Biochemist: The target is the manganese transport regulator from Actinomycetota.

Target sequence: MSKSQAIEDYAKAVYVLSADREGLVPTGEVAARLGVTPATATAMLQKLAELGFAEYVPYKGVALTPAGERVALEVIRHHRLIEAFLAEALGMPHDRVHAEAEVLEHYISEDLEALIAAKLGEPSHDPHGNPIPGPDLLPPTTPPGATA

Starting minibinder: REEERREIREQIRKADKDDEKEDIKIRIDALKYMMELLEEQLKKLAERIKDPNLSPEERRRARRRMNKLAEVLEDIRVLLRREMRKLERLERER

The two are predicted to dock like this:
Amino acid sequence: MSKSQAIEDYAKAVYVLSADREGLVPTGEVAARLGVTPATATAMLQKLAELGFAEYVPYKGVALTPAGERVALEVIRHHRLIEAFLAEALGMPHDRVHAEAEVLEHYISEDLEALIAAKLGEPSHDPHGNPIPGPDLLPPTTPPGATA
Amino acid sequence: REEERREIREQIRKADKDDEKEDIKIRIDALKYMMELLEEQLKKLAERIKDPNLSPEERRRARRRMNKLAEVLEDIRVLLRREMRKLERLERER
């Protein structure tokens, strides 16, 4: 797995874990969600902080910066648009859609994203009812779904 | 917003030591994979339309769906050609 993909996965993980709390996300929770050791998670969260995507506080946890939120929201937007496209346009079985979206979410271009969104009619929600972040990459009015 | 998103992607690329050329190749691979999925569905629809037991309404729905997916496939081909031209240009400038 490339380091670019890891950066995006970590931003998405922090974003999702932040949705139900008022403070920093503990490093151990990020590690548990991603199936990695706390040491591995710490190294990557420090990398996110070096890039300006997170504020990492040793022994307390992490929060995304606005730039980090945009990284996470873009991946979530890709995931949900791809799921909607595969299910609705291609008729892909529900049990395959999520796995395919997890692979593709890191690799589609902005042009392909826009094409998919336009063909689906600029959807505001995916087939599961989860909000799709808009192209402005601002938080939707409801929290992202757990499956993202 | 589009310029900001591009800047963020460039920042991630620099952190990963990927160059612009590798990023274009990855996008090309994703486009090709999407085309394979679309072509598979178009083939299935073409076979379904040939079924003599299909009702006239079912056949019309299948044809409309096939036409829509064919348009999407062509739009993706345009995007693929654009990315391939970008890659060719960068390989010459090296």

Structural biologist: The structures and binding effects are all computed rather than measured, and may be mistaken.

Biochemist: The first step is R13→I, in the binder's first helix. How does it compare with the starting design?

Structural biologist: It is predicted to bind worse. R13 has no lasting contact with the target, and the isoleucine variant cannot be placed reliably, so contacts don't explain the loss. The starting design remains the parent, the best so far, on which the next replacement is made.

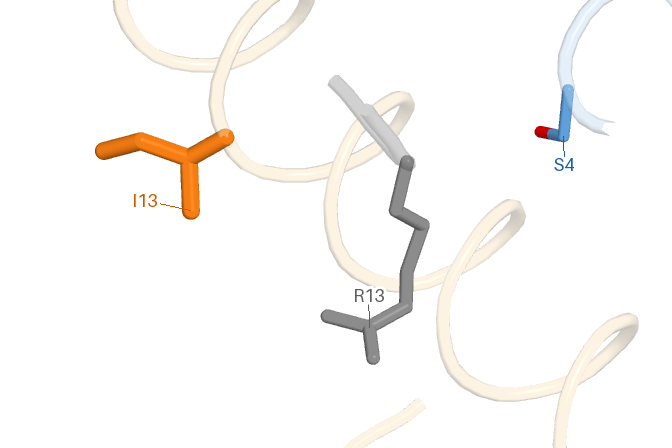
R13→I laid onto the starting pose near target S4, with the old side chain gray, the new one orange and target residues blue. The close-ups each come from a single predicted structure, whose polar contacts are dashed; a bond that most other predictions lack is treated as absent in the text.

Biochemist: True or false: A30→V, in the second helix, would cost the binder some binding.

Structural biologist: False; it gains predicted binding and becomes the parent. Alanine and valine both rest against target Y107, but valine's extra methyl groups may fill the space there better. Elsewhere, binder R9 gains a salt bridge to target E110, while binder L69 loses touch with target L90.

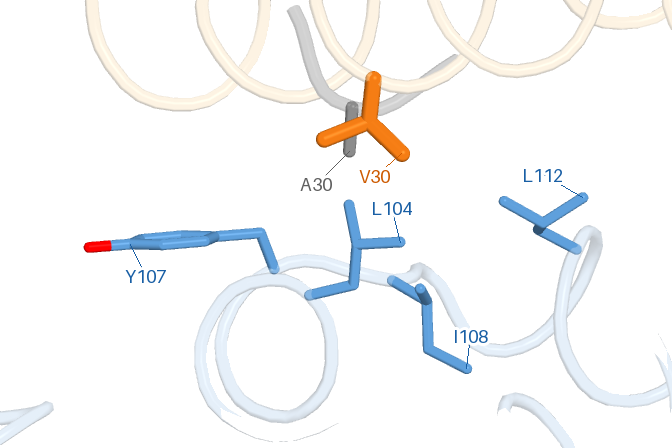
A30→V with target L104, Y107, I108 and L112.

Biochemist: Is R6→Q, in the first helix, harmful or helpful?

Structural biologist: Harmful, the prediction suggests, so R6 stays. Neither side chain holds a steady contact with the target. However, binder E4, Q11 and L37 lose their contacts with target R70, L51 and M92, respectively, so the effect may be indirect.

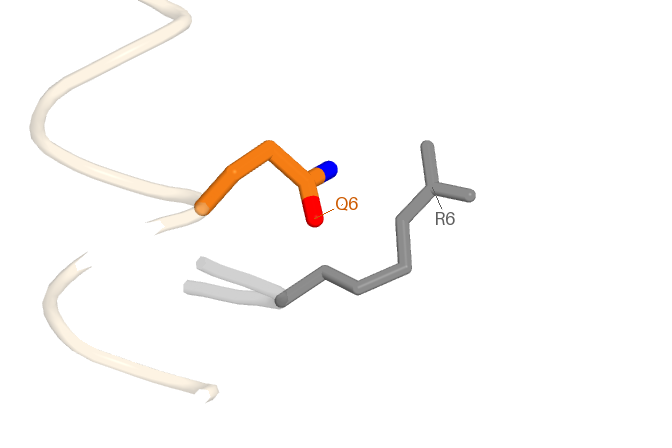
R6→Q with the old binder laid onto the new pose and no target residue near enough to draw.

Biochemist: Following L38→E, in the second helix, how does the binder compare with the parent?

Structural biologist: Its predicted binding is far worse, and we keep the leucine. L38 lies against target L90, whereas the glutamate variant has no dependable modelled position. Burying a charge against a hydrophobic side chain is costly, which probably accounts for this.

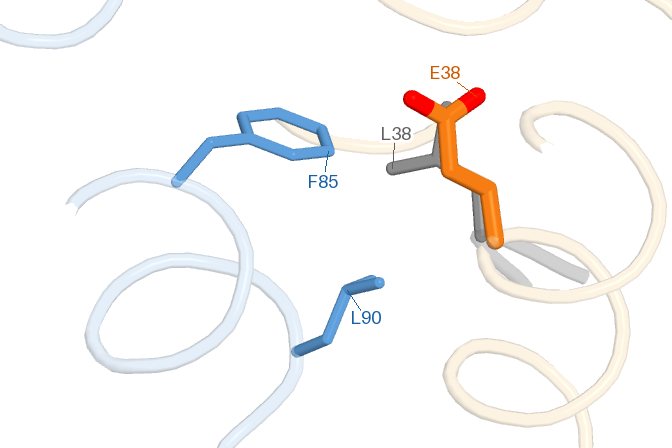
L38→E with target F85 and L90.

Biochemist: True or false: D75→Q, in the third helix, would weaken binding.

Structural biologist: True, binding is lost in the prediction, so the parent stands. D75 touches target L115 and forms a salt bridge with target K119. Glutamine still reaches L115 but, being neutral, cannot form the bridge. The charge pair appears to matter.

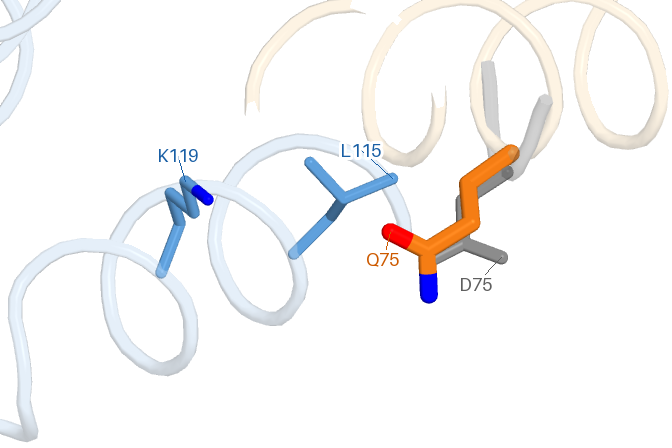
D75→Q with target L115 and K119.

Biochemist: Does M34→F, in the second helix, hurt or help?

Structural biologist: It is predicted to help, and joins V30 in the parent. Methionine contacts target F85; phenylalanine keeps that contact and also reaches target L104 and I116. A broad, rigid ring seems to fill this hydrophobic patch better than a flexible chain. Elsewhere, binder E4 loses its salt bridge to target R70, and binder E2 no longer sits near the like charge of target E110.

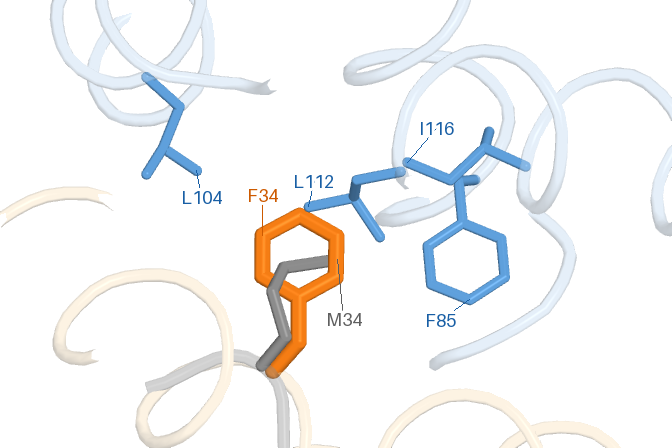
M34→F with target F85, L104, L112 and I116.

Biochemist: How does the binder fare with R65→K, in the third helix?

Structural biologist: It is expected to bind comparably, so the parent is unchanged. Arginine donates hydrogen bonds to the backbone of target E88 and A89, while lysine simply leans on A89. Those bonds may be worth little, or their loss may be offset as binder E4 regains target R70 and binder R1 meets target D136.

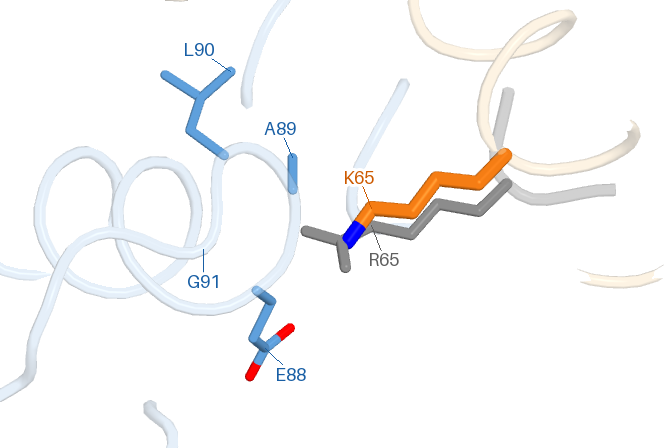
R65→K with target E88, A89, L90 and G91.

Biochemist: True or false: V72→T, also in the third helix, would cost some binding.

Structural biologist: False; modelled binding improves, and T72 is carried forward. Both residues sit against target F85 and K119. Threonine has much the same shape as valine, and its hydroxyl may suit a spot between a ring and a charged side chain, though no new hydrogen bond appears there.

The gain could also arise elsewhere: binder F34 adds target L112, binder I12 meets target I7, and binder E4 pairs with target R70, although binder R65 loses its bond to target E88.

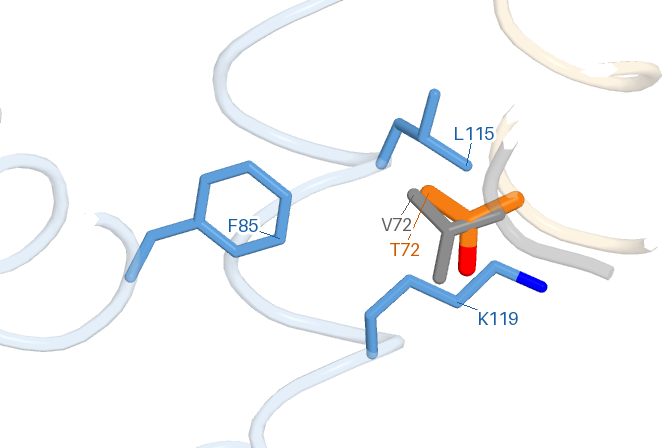
V72→T with target F85, L115 and K119.

Biochemist: Is R27→Q, in the second helix, harmful or helpful?

Structural biologist: Neither, by the prediction, and R27 stays. Glutamine lies against target S109 just as arginine does, so that contact seems not to need a charge. Binder R9 loses its salt bridge to target E110 at no evident cost.

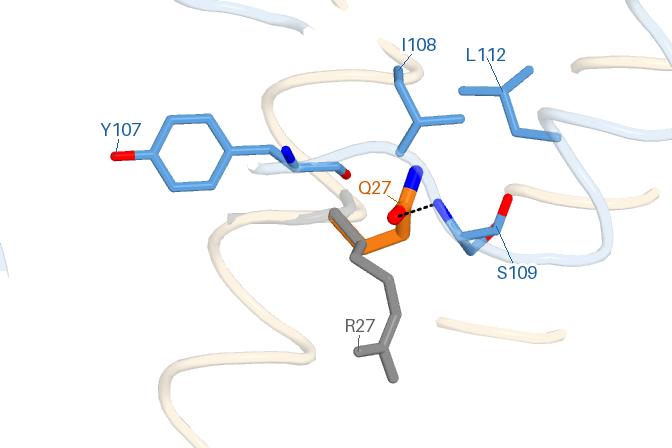
R27→Q with target Y107, I108, S109 and L112.

Biochemist: Following E4→T, in the first helix, where does the binder stand against the parent?

Structural biologist: About level in predicted binding, so the replacement is not kept. E4 lies along target R70 and forms a salt bridge with it, while the short, neutral threonine has no stable partner. That bridge comes and goes between variants and looks dispensable.

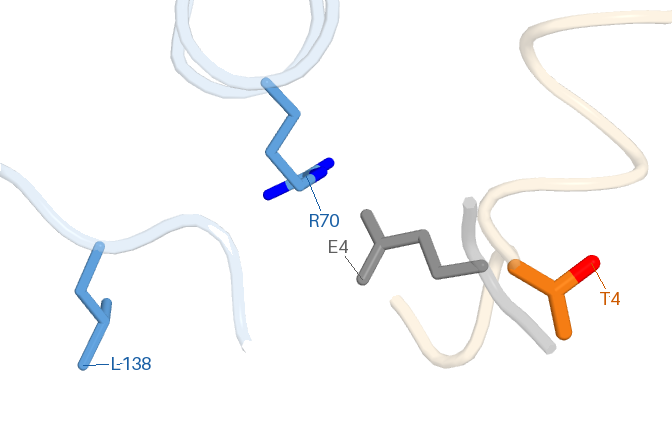
E4→T with target R70 and L138.

Biochemist: True or false: R5→P, next door, would cost binding.

Structural biologist: False; predicted binding is retained, though the parent stays. R5 forms salt bridges with target E74 and E113, hydrogen-bonds to the backbone of target P135 and touches target L137. Proline keeps none of this. Arginine's proximity to the positive target R77 may offset its benefits, and proline is often tolerated near the start of a helix. Binder L37 and I76 also gain contacts with target M92 and L112, respectively, which might compensate.

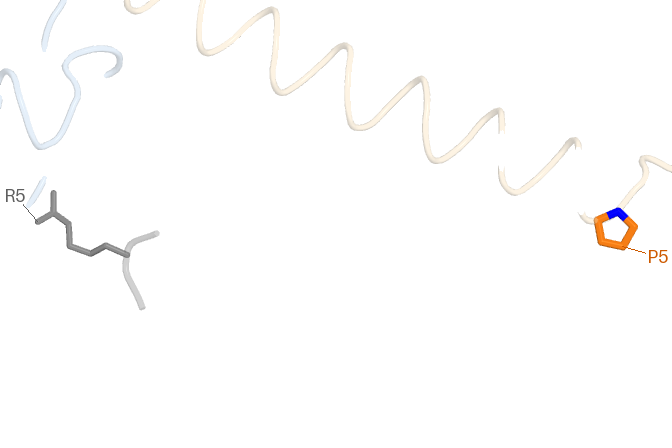
R5→P with the old binder laid onto the new pose and no target residue within drawing range.

Biochemist: Is R65→Q, in the third helix, harmful or helpful?

Structural biologist: Apparently neither, in the model, so we keep arginine. Glutamine's amide preserves the hydrogen bond to the backbone of target A89. Taken with the lysine result, this suggests that neither the charge nor that bond is essential.

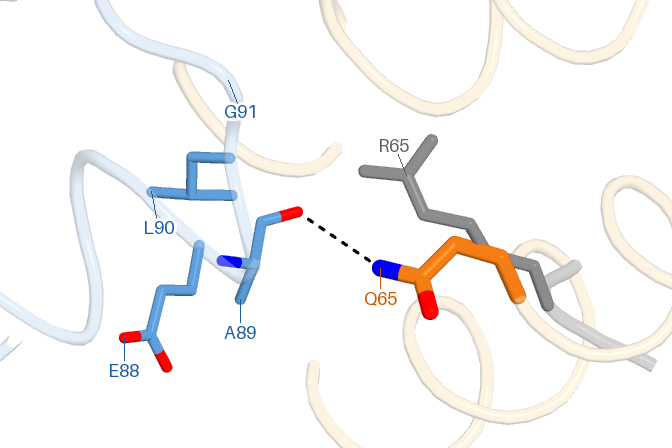
R65→Q with target E88, A89, L90 and G91.

Biochemist: How does R1→Q, at the binder's N-terminus, compare with the parent?

Structural biologist: Computed binding is similar, and the parent stands. Arginine touches target L138, whereas glutamine touches target D136 instead. A chain end meeting a target loop is probably too mobile to contribute much either way.

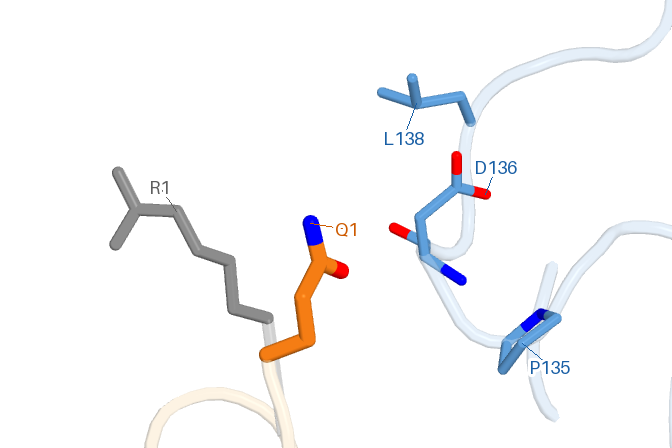
R1→Q with target P135, D136 and L138.

Biochemist: True or false: I76→W, in the third helix, would reduce binding.

Structural biologist: True, and the predicted loss is large, so I76 stays. Isoleucine contacts target L115; tryptophan touches that residue along with target F85, L112 and I116. But binder F34 already occupies that patch, so the bulky indole may crowd the interface. Touching more of the target need not mean fitting it better.

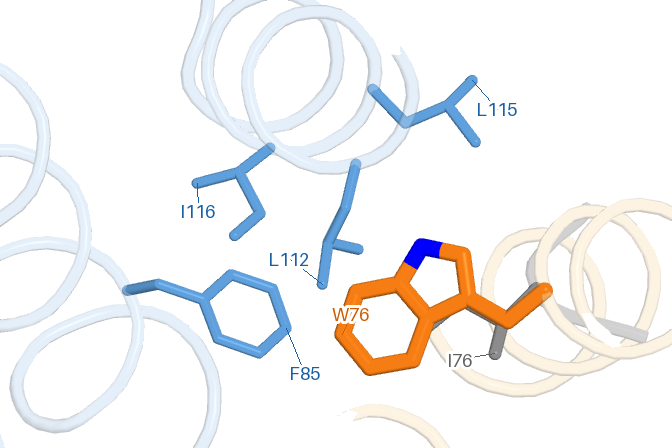
I76→W with target F85, L112, L115 and I116.

Biochemist: Does Q11→R, in the first helix, harm or help?

Structural biologist: Neither, as far as the prediction shows, and Q11 is kept. Both side chains hydrogen-bond to the backbone of target L51 and rest against target F53. Either long polar residue seems able to do the job.

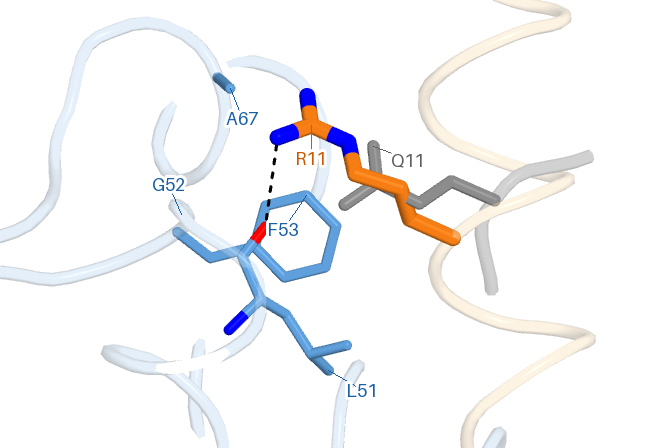
Q11→R with target L51, G52, F53 and A67.

Biochemist: Following I8→K, in the same helix, how does the binder compare?

Structural biologist: It is expected to bind worse, so the parent is unchanged. I8 nestles against target F53 and R70, while lysine finds no lasting contact. The binder shifts, and its E4 and R5 lose salt bridges to target R70 and E74, respectively. Isoleucine probably anchors this helix, and a positive charge beside R70 may be unwelcome.

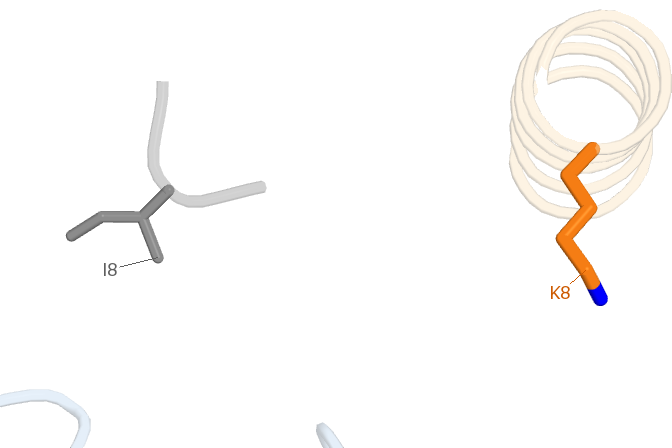
I8→K with the old binder laid onto the new pose and no target residue close enough to show.

Biochemist: True or false: R5→K, also in the first helix, would cost binding.

Structural biologist: False; binding holds in the prediction, without improving, so R5 stays. Lysine keeps the charge but none of arginine's steady contacts, including the bridges to target E74 and E113. Binder I8, Q11 and I12 lose some contacts too, while binder L37 gains target M92. As with proline, arginine's network seems to bring little net benefit.

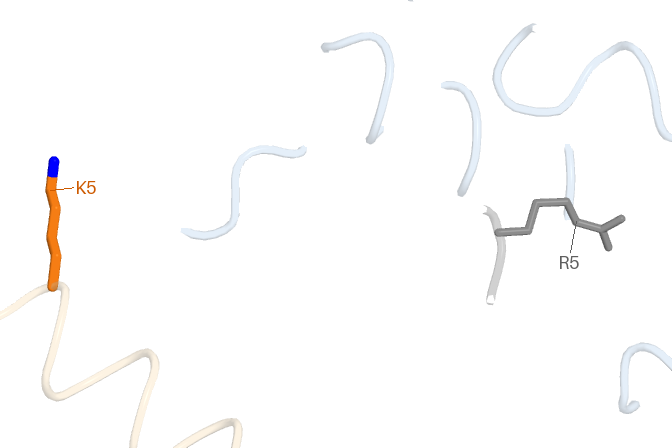
R5→K with the old binder laid onto the new pose and no target residue near enough to appear.

Biochemist: Which design is best overall?

Structural biologist: The one carrying A30→V, M34→F and V72→T. It is predicted to bind far better than the starting design, and its interface is modelled with confidence.

Final sequence: REEERREIREQIRKADKDDEKEDIKIRIDVLKYFMELLEEQLKKLAERIKDPNLSPEERRRARRRMNKLAETLEDIRVLLRREMRKLERLERER

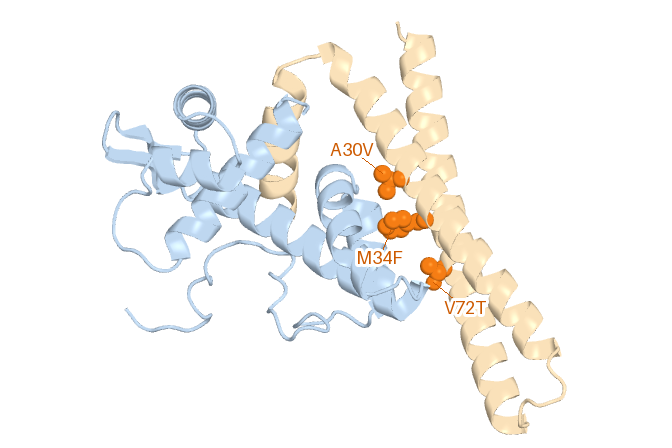
The final complex, with the target pale blue, the binder pale orange and the side chains that differ from the start as orange spheres.

Biochemist: So what does this target want from a binder?

Structural biologist: The predictions favor a well-fitted hydrophobic core from the binder's second and third helices. That means an aromatic ring at 34 against target F85, L104, L112 and I116, leucine at 38 against target L90, and a medium-sized aliphatic residue at 76 against target L115. Valine is preferred to alanine at 30, where it ends up against target L104. Beside target K119, they favor threonine at 72 and a negative charge at 75.

In the first helix, they favor a hydrophobic residue at 8 against target F53, and keeping the arginines at 6 and 13, for reasons the contacts leave unclear. Binder positions 1, 4, 5, 11, 27 and 65 tolerate the replacements tried, with no predicted gain. What to avoid is a charge at 8 or 38, loss of the charge at 75, and a side chain as large as tryptophan at 76.